Designing a minibinder against a Treponema lipoate-protein ligase

A phenylalanine on one of the target's strands was the landmark of this site, with a tyrosine nearby and charged residues around the rim. The target was a lipoate-protein ligase from an unclassified Treponema, possibly just one domain of it, and the binder was an 87-residue miniprotein. All the structures and changes in binding described here came from computation, not from measurement.

Target sequence: MKVSSVTKPPGCKLIRVDAEIVDSVLVSLSVRGDFFAIPEEGFDRMEARFAGTRVEDLARRFDELAAEEGVEPYGITGEGLAFAVGAAIDGTRI

Starting binder: GKSLSEILIERYPINTWEKGGNIYLFFYLNKKKALLFKVDKDGNVEFLGEGKPREIGPSDEEEVRAVLDSLSDEQLEIILKALEEAQ

Co-folded model of the target and the binder:
Amino acid sequence: MKVSSVTKPPGCKLIRVDAEIVDSVLVSLSVRGDFFAIPEEGFDRMEARFAGTRVEDLARRFDELAAEEGVEPYGITGEGLAFAVGAAIDGTRI
Amino acid sequence: GKSLSEILIERYPINTWEKGGNIYLFFYLNKKKALLFKVDKDGNVEFLGEGKPREIGPSDEEEVRAVLDSLSDEQLEIILKALEEAQ
């Protein structure tokens, strides 16, 4: 299932997500928005490493990956990203 | 004359973010480059580095002006000097 959203989660800047989800597991996740993550190549690695993450674990996984990759986010949080993906799922349900 | 806040708003697209009592300011030099600043709880200005915009979202000009107007001229001069040196 492919889902997308554009939202401003609490405590975050505008976040745009595009995700592919199968059986509540992320196959892929693309994250855009008017936030920053430094270093950028570390965030690119984080983005790729969300594959295999259960949707309900996304907030925790964001924080783990940021620590592992040495990335400091500005304007986005793990809870905010989970909110954006949740909105994407809810917005595509019929 | 124009205030330092007015000069900055006229020259750059600007976004802001607040977390933990700190103010963060994002100054966009172009589609590939932004300078990021932190003003901490004690009023110290820190240059956080250069960022690559993942997207330039809409700016709330009233929010940005309110944030810049809350800063001292000394704080704004530090930011302006860093922006000019980056160009």

In the starting model, the binder's sheet lay over that aromatic pair, target F36 and Y74. Its first strand ran past target G11 and K13, and a loop spanning binder positions 52 to 55 reached target R16, E40 and D44. Every mutation below was in the binder, and each variant was built from and compared with the running best, initially the starting design.

R54M left predicted binding about unchanged. The binder's loop arginine had formed a salt bridge with target D44 and hydrogen bonded to the backbone of E40, but it also sat near the like charge of target R32. Methionine gave up the polar contacts, kept those with target F35 and F43, and settled against R32 and G33. Better nonpolar contact and less repulsion may have offset the loss. The arginine stayed.

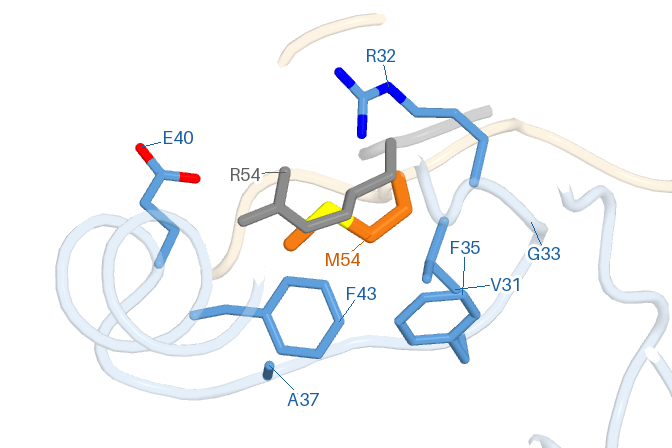
R54M near target R32, F35, E40 and F43, with the old side chain in gray, the new one in orange and target residues in blue. In every panel, a dashed line is a polar contact in that particular model; a bond that most other predictions lack is treated as absent in the text.

W17Y/Y28W/L36I/E55Y ranked far lower. It changed the binder tryptophan that hydrogen bonded to the backbone of target G11, two sheet residues resting on target F36, and the glutamate paired with target R16. The model could not place this variant reliably, so there were no new contacts to inspect and no way to single out a mutation.

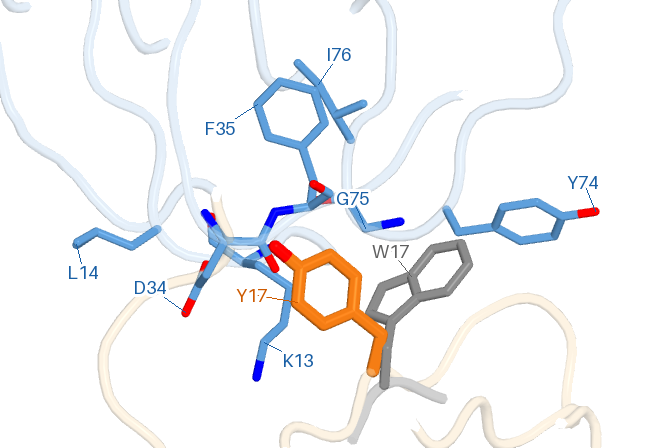
W17Y near target K13, Y74 and G75, with the variant laid onto the earlier design's pose.

With I7V/L36A/K52S/E55R, predicted affinity decreased sharply. Binder I7, in the first helix, had made no lasting target contact, whereas L36 had covered both target aromatics and K52 had met target E40. Alanine would cover less, and arginine at binder position 55 would put a positive charge where a glutamate had paired with target R16. Both were plausible costs, but the pose was too uncertain to confirm either.

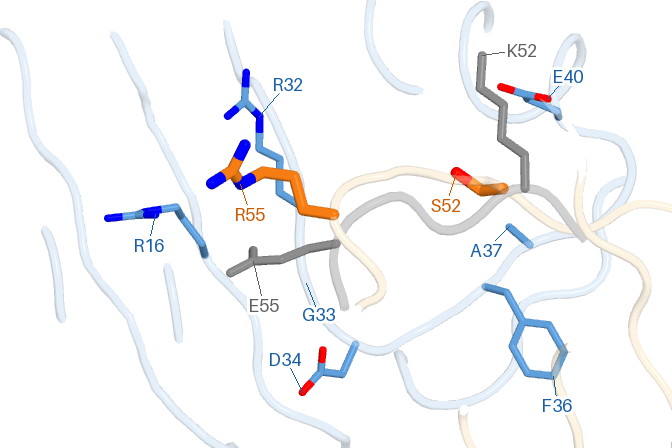
E55R and K52S near target R16, G33 and E40.

N15F/L48I/K52F/P58A ranked lower. In the binder, N15 had lain against target K13, L48 against Y74 and K52 against E40, while P58 only grazed target D34. Two polar residues facing charged partners became phenylalanines, a questionable match chemically, though without a dependable pose the cause remained open.

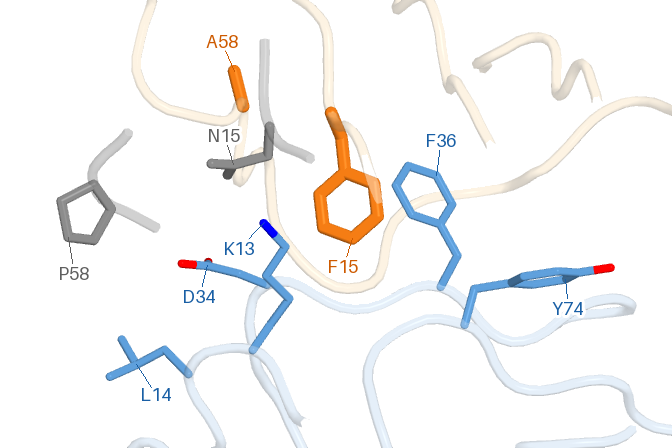
N15F and P58A near target K13, L14 and D34.

F26N greatly reduced predicted binding. This phenylalanine on the binder's second strand had touched both target F36 and Y74. No trustworthy complex emerged for the variant, but a small polar amide is a poor substitute for a ring between two aromatics, and the loss of that nonpolar surface was the likely cause.

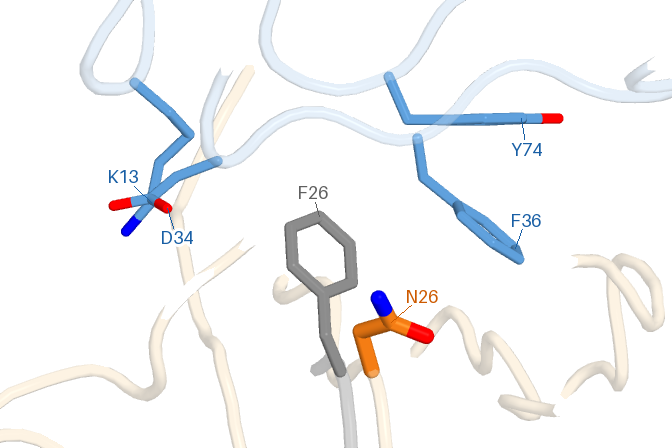
F26N near target F36 and Y74.

Predicted affinity decreased with W17M. On the binder's first strand, the tryptophan had spread across target K13, Y74 and G75 while hydrogen bonding to the backbone of G11. Methionine is hydrophobic too, but has neither the broad flat face nor the ring NH. Either could have mattered, and the variant's placement was too doubtful to tell which.

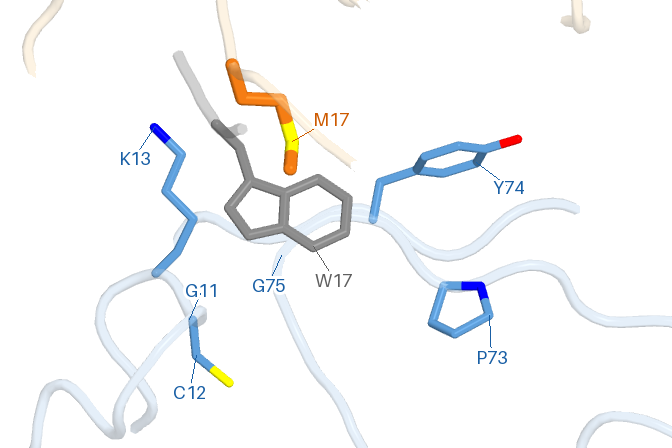
W17M near target G11, K13, Y74 and G75.

T16V ranked far lower, and its binding mode was unresolved. Binder T16 had hydrogen bonded to target K13 through its backbone, which valine could in principle do equally well, so the contacts did not explain the drop. Perhaps the threonine hydroxyl helped hold the strand in shape.

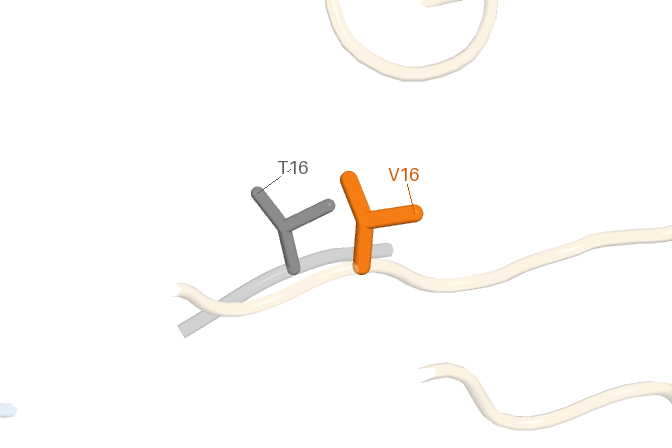
T16V, with no target residue close enough to be drawn.

For Y24H/K52Q/R54H/E55R, predicted binding was strongly reduced. The binder lost the tyrosine that leaned on target Y74, the lysine beside target E40, and the side chains that made salt bridges with target D44 and R16. The charge at position 55 was again reversed, but with so much altered and no reliable pose, its share of the loss was unknown.

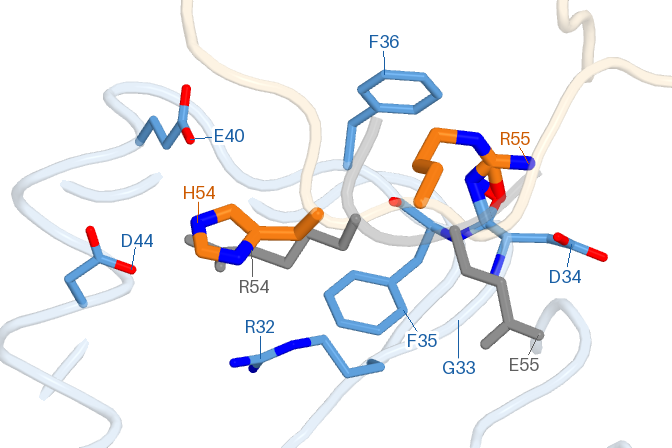
E55R and R54H near target R32, G33, E40 and D44.

Y24N/F26Y/P53E/E55D also ranked far lower. Binder Y24, F26 and P53 had all helped cover the target's aromatic pair, and each became more polar. Aspartate at position 55 kept the negative charge but had less reach toward target R16. These were possible explanations only, since the model found no convincing arrangement.

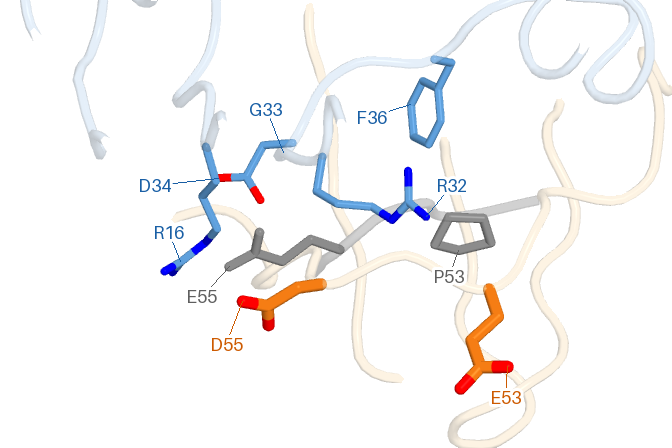
E55D and P53E near target R16, G33 and F36.

F26D reduced predicted binding. The aspartate still touched target F36 and found a salt bridge with target K13, but no longer reached Y74. The binder's first strand also loosened: N15 and T16 lost their contacts with target K13, and W17 lost its hydrogen bond to target G11. The new charge pair may explain why the drop was smaller than with asparagine, yet neither small polar residue replaced the ring.

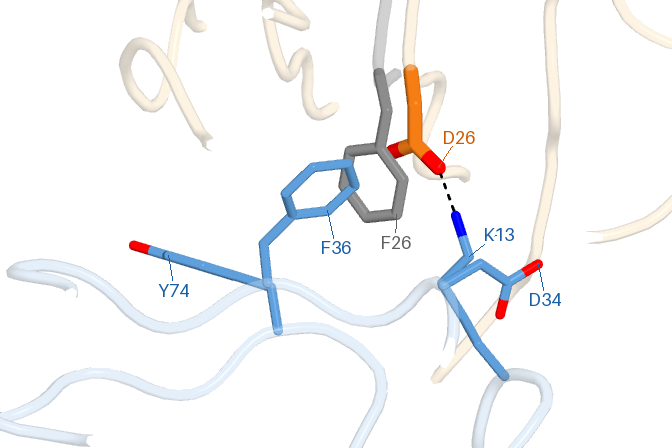
F26D near target K13, F36 and Y74.

L36I ranked about the same as the running best. On the binder's third strand, leucine had contacted target F36 and Y74, while isoleucine contacted target F36 and I38. It apparently traded one hydrophobic neighbor for another at little cost, which also suggested that it had not, by itself, caused the earlier drop with W17Y/Y28W/L36I/E55Y. Leucine was retained.

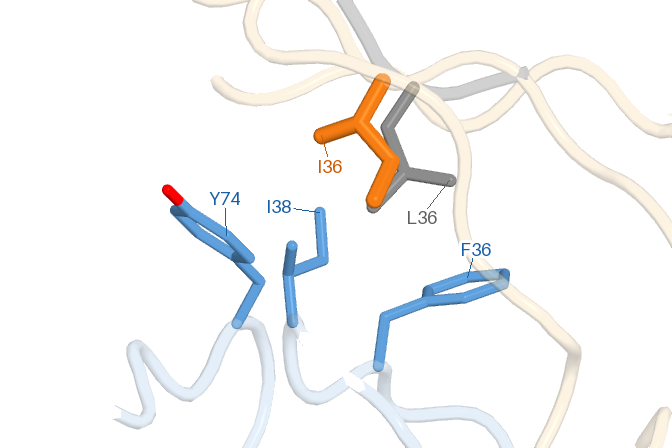
L36I near target F36, I38 and Y74.

G51S improved predicted binding. The glycine on the binder's fourth strand had only brushed target F36 and E40. Serine made a hydrogen bond to the backbone of target A37, and binder L36 now reached target I38 as well. A small polar residue seemed well suited to the edge of a target strand, where backbone groups were available as partners. This became the running best.

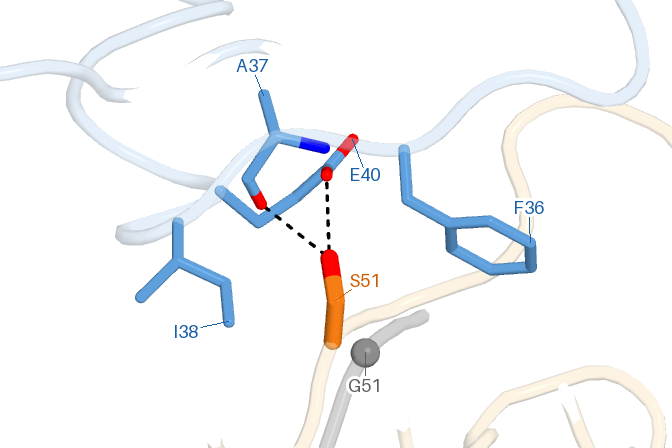
G51S near target F36, A37, I38 and E40.

With L36M, predicted affinity fell steeply. The binder's leucine had by now been nestled among target F36, I38 and Y74, and the methionine variant could not be positioned with confidence. Given that isoleucine had been tolerated in the starting design, the spot probably favored a compact, branched side chain over a longer, flexible one.

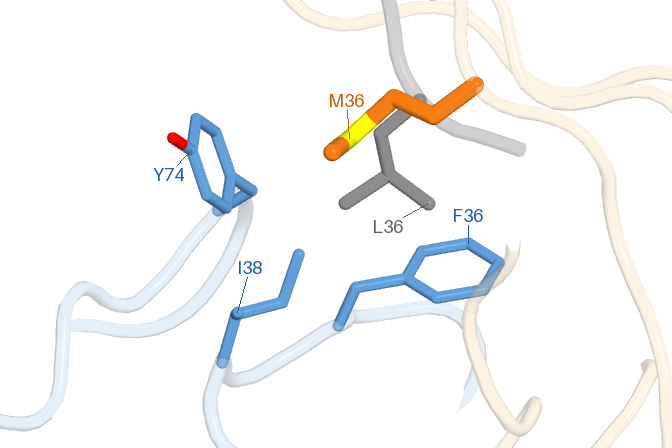
L36M near target F36, I38 and Y74.

G57R ranked higher. In the binder's loop, glycine had made only glancing contact with target D34. Arginine formed a salt bridge with that aspartate and lay against target L14, using both its charged tip and its long stem. Those gains apparently outweighed its closeness to the positive target R16 and the loss of a hydrogen bond between binder N15 and target D34. It joined G51S in the running best.

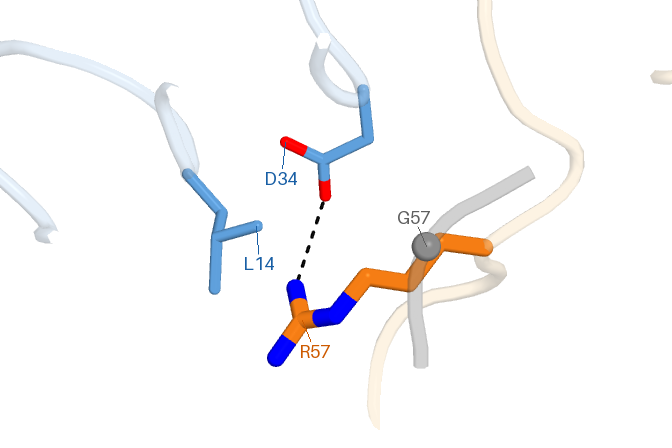
G57R near target L14 and D34.

K38R strongly reduced predicted binding. Neither lysine nor arginine at this position on the binder's third strand made lasting contact with the target, so any effect was presumably indirect. Binder W17 lost its hydrogen bond to target G11, and binder F26 parted from target Y74. Binder N15 shifted its hydrogen bond from the backbone of target D34 to the side chain, and binder K52 regained a backbone hydrogen bond to target E40. The bulkier arginine may have disturbed how the sheet sat.

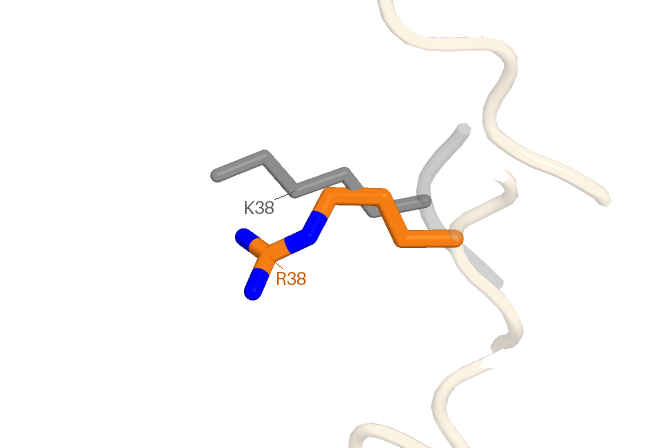
K38R, with no target residue near enough to be shown.

L36A/E55A/R57E/A66E ranked far lower. Alanine at binder position 36 kept only target I38, losing both aromatics. E55A removed the salt bridge to target R16, and R57E replaced the one to target D34 with an acid facing an acid. Position 66, in the second helix, stayed clear of the target. Binder F26 and Y28 also lost contact with target Y74 and F36 respectively, and W17 lost its hydrogen bond. New contacts from binder N15 to target F36 and from W17 to target G11 and C12 evidently did not compensate, though no single mutation could be blamed.

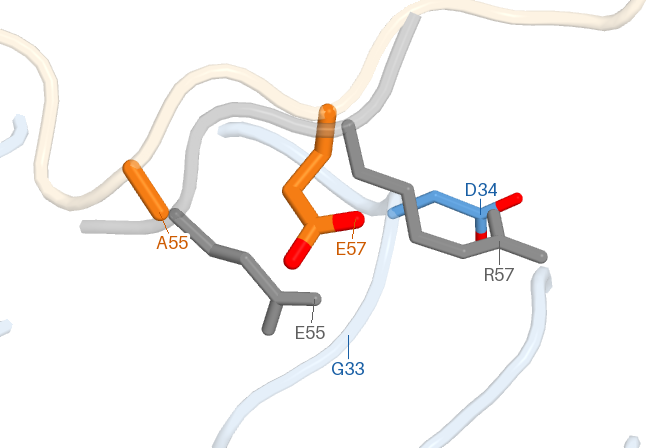
R57E and E55A near target G33 and D34, with the old binder laid onto the new pose.

Predicted affinity decreased greatly with T16S/L36V/G49M/K52R. The binder's T16 had been bonded to target K13, L36 had sat in the hydrophobic patch, G49 had skimmed target I38, and K52 had rested against target E40. Valine might have underfilled the patch while methionine crowded its edge, but the pose was uncertain and the effects could not be separated.

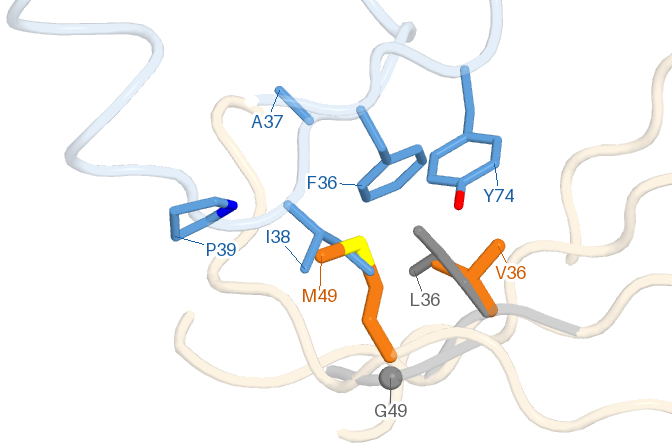
L36V and G49M near target F36, I38 and Y74, with the variant laid onto the earlier design's pose.

L36K ranked far lower, with no credible bound arrangement. Lysine would bring a charge among target F36, I38 and Y74, none of which could neutralize it. Like methionine, it is also long and unbranched, so both shape and polarity probably counted against it.

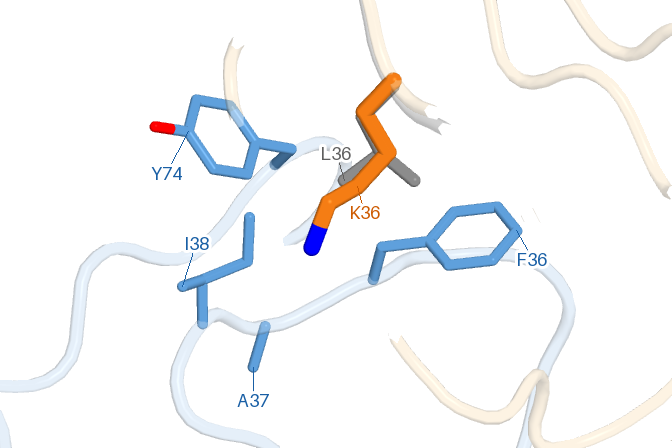
L36K near target F36, I38 and Y74, with the variant laid onto the earlier design's pose.

S5A/K19F/S59D/E62K increased predicted affinity. On the binder's first strand, K19 had scarcely reached target T77, whereas phenylalanine lay against both T77 and G11. In the loop, S59 had only grazed target K13, whereas aspartate formed a salt bridge with it, despite sitting near target D34. The helical positions 5 and 62 made no lasting target contact before or after. The new ring and charge pair were the likeliest contributors, but neither was tested alone. All four mutations were carried forward.

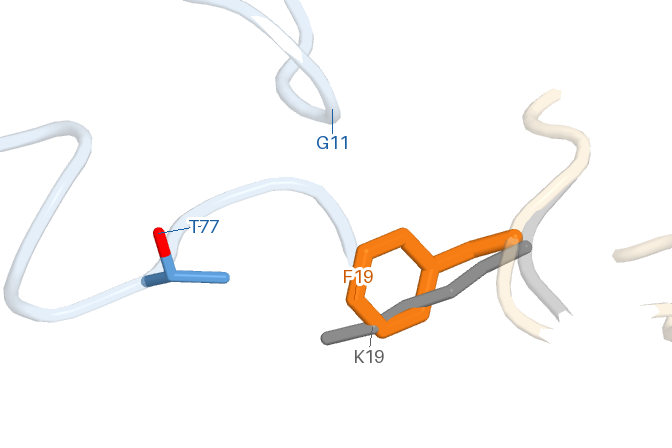
K19F near target G11 and T77.

That variant was the best overall. It carried S5A/K19F/G51S/G57R/S59D/E62K, ranked far higher than the starting design, and had a confidently predicted interface.

Final binder: GKSLAEILIERYPINTWEFGGNIYLFFYLNKKKALLFKVDKDGNVEFLGESKPREIRPDDEKEVRAVLDSLSDEQLEIILKALEEAQ

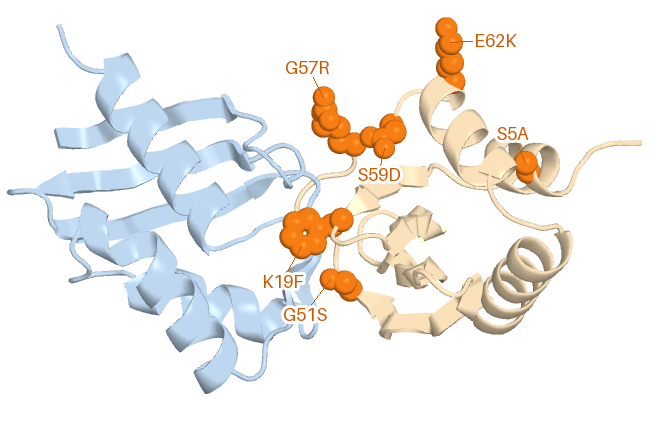
The whole final complex, with the target in pale blue, the binder in pale orange and the side chains that differ from the start as orange spheres.

Taken together, the predictions favored a hydrophobic sheet covering target F36, I38 and Y74. The best-supported choices were phenylalanine at binder position 26, a branched aliphatic residue such as leucine at 36, and tryptophan at 17, reaching from target Y74 to the backbone of G11. Binder Y24, Y28, A34, L48 and P53 completed that cover, though none was tested alone.

Around the rim, the predictions favored serine at binder position 51 for the backbone of target A37, and arginine at 57 for target D34 and L14. With less direct evidence, they also favored glutamate at 55 for target R16, aspartate at 59 for target K13, and an aromatic ring at 19 for target G11 and T77. Position 54 accepted either arginine or methionine against target F35 and F43.

The changes to avoid, by these predictions, were small polar residues at binder position 26, long unbranched ones at 36, and methionine at 17. Binder T16 and K38 were also best left alone, since even conservative replacements there greatly reduced predicted binding.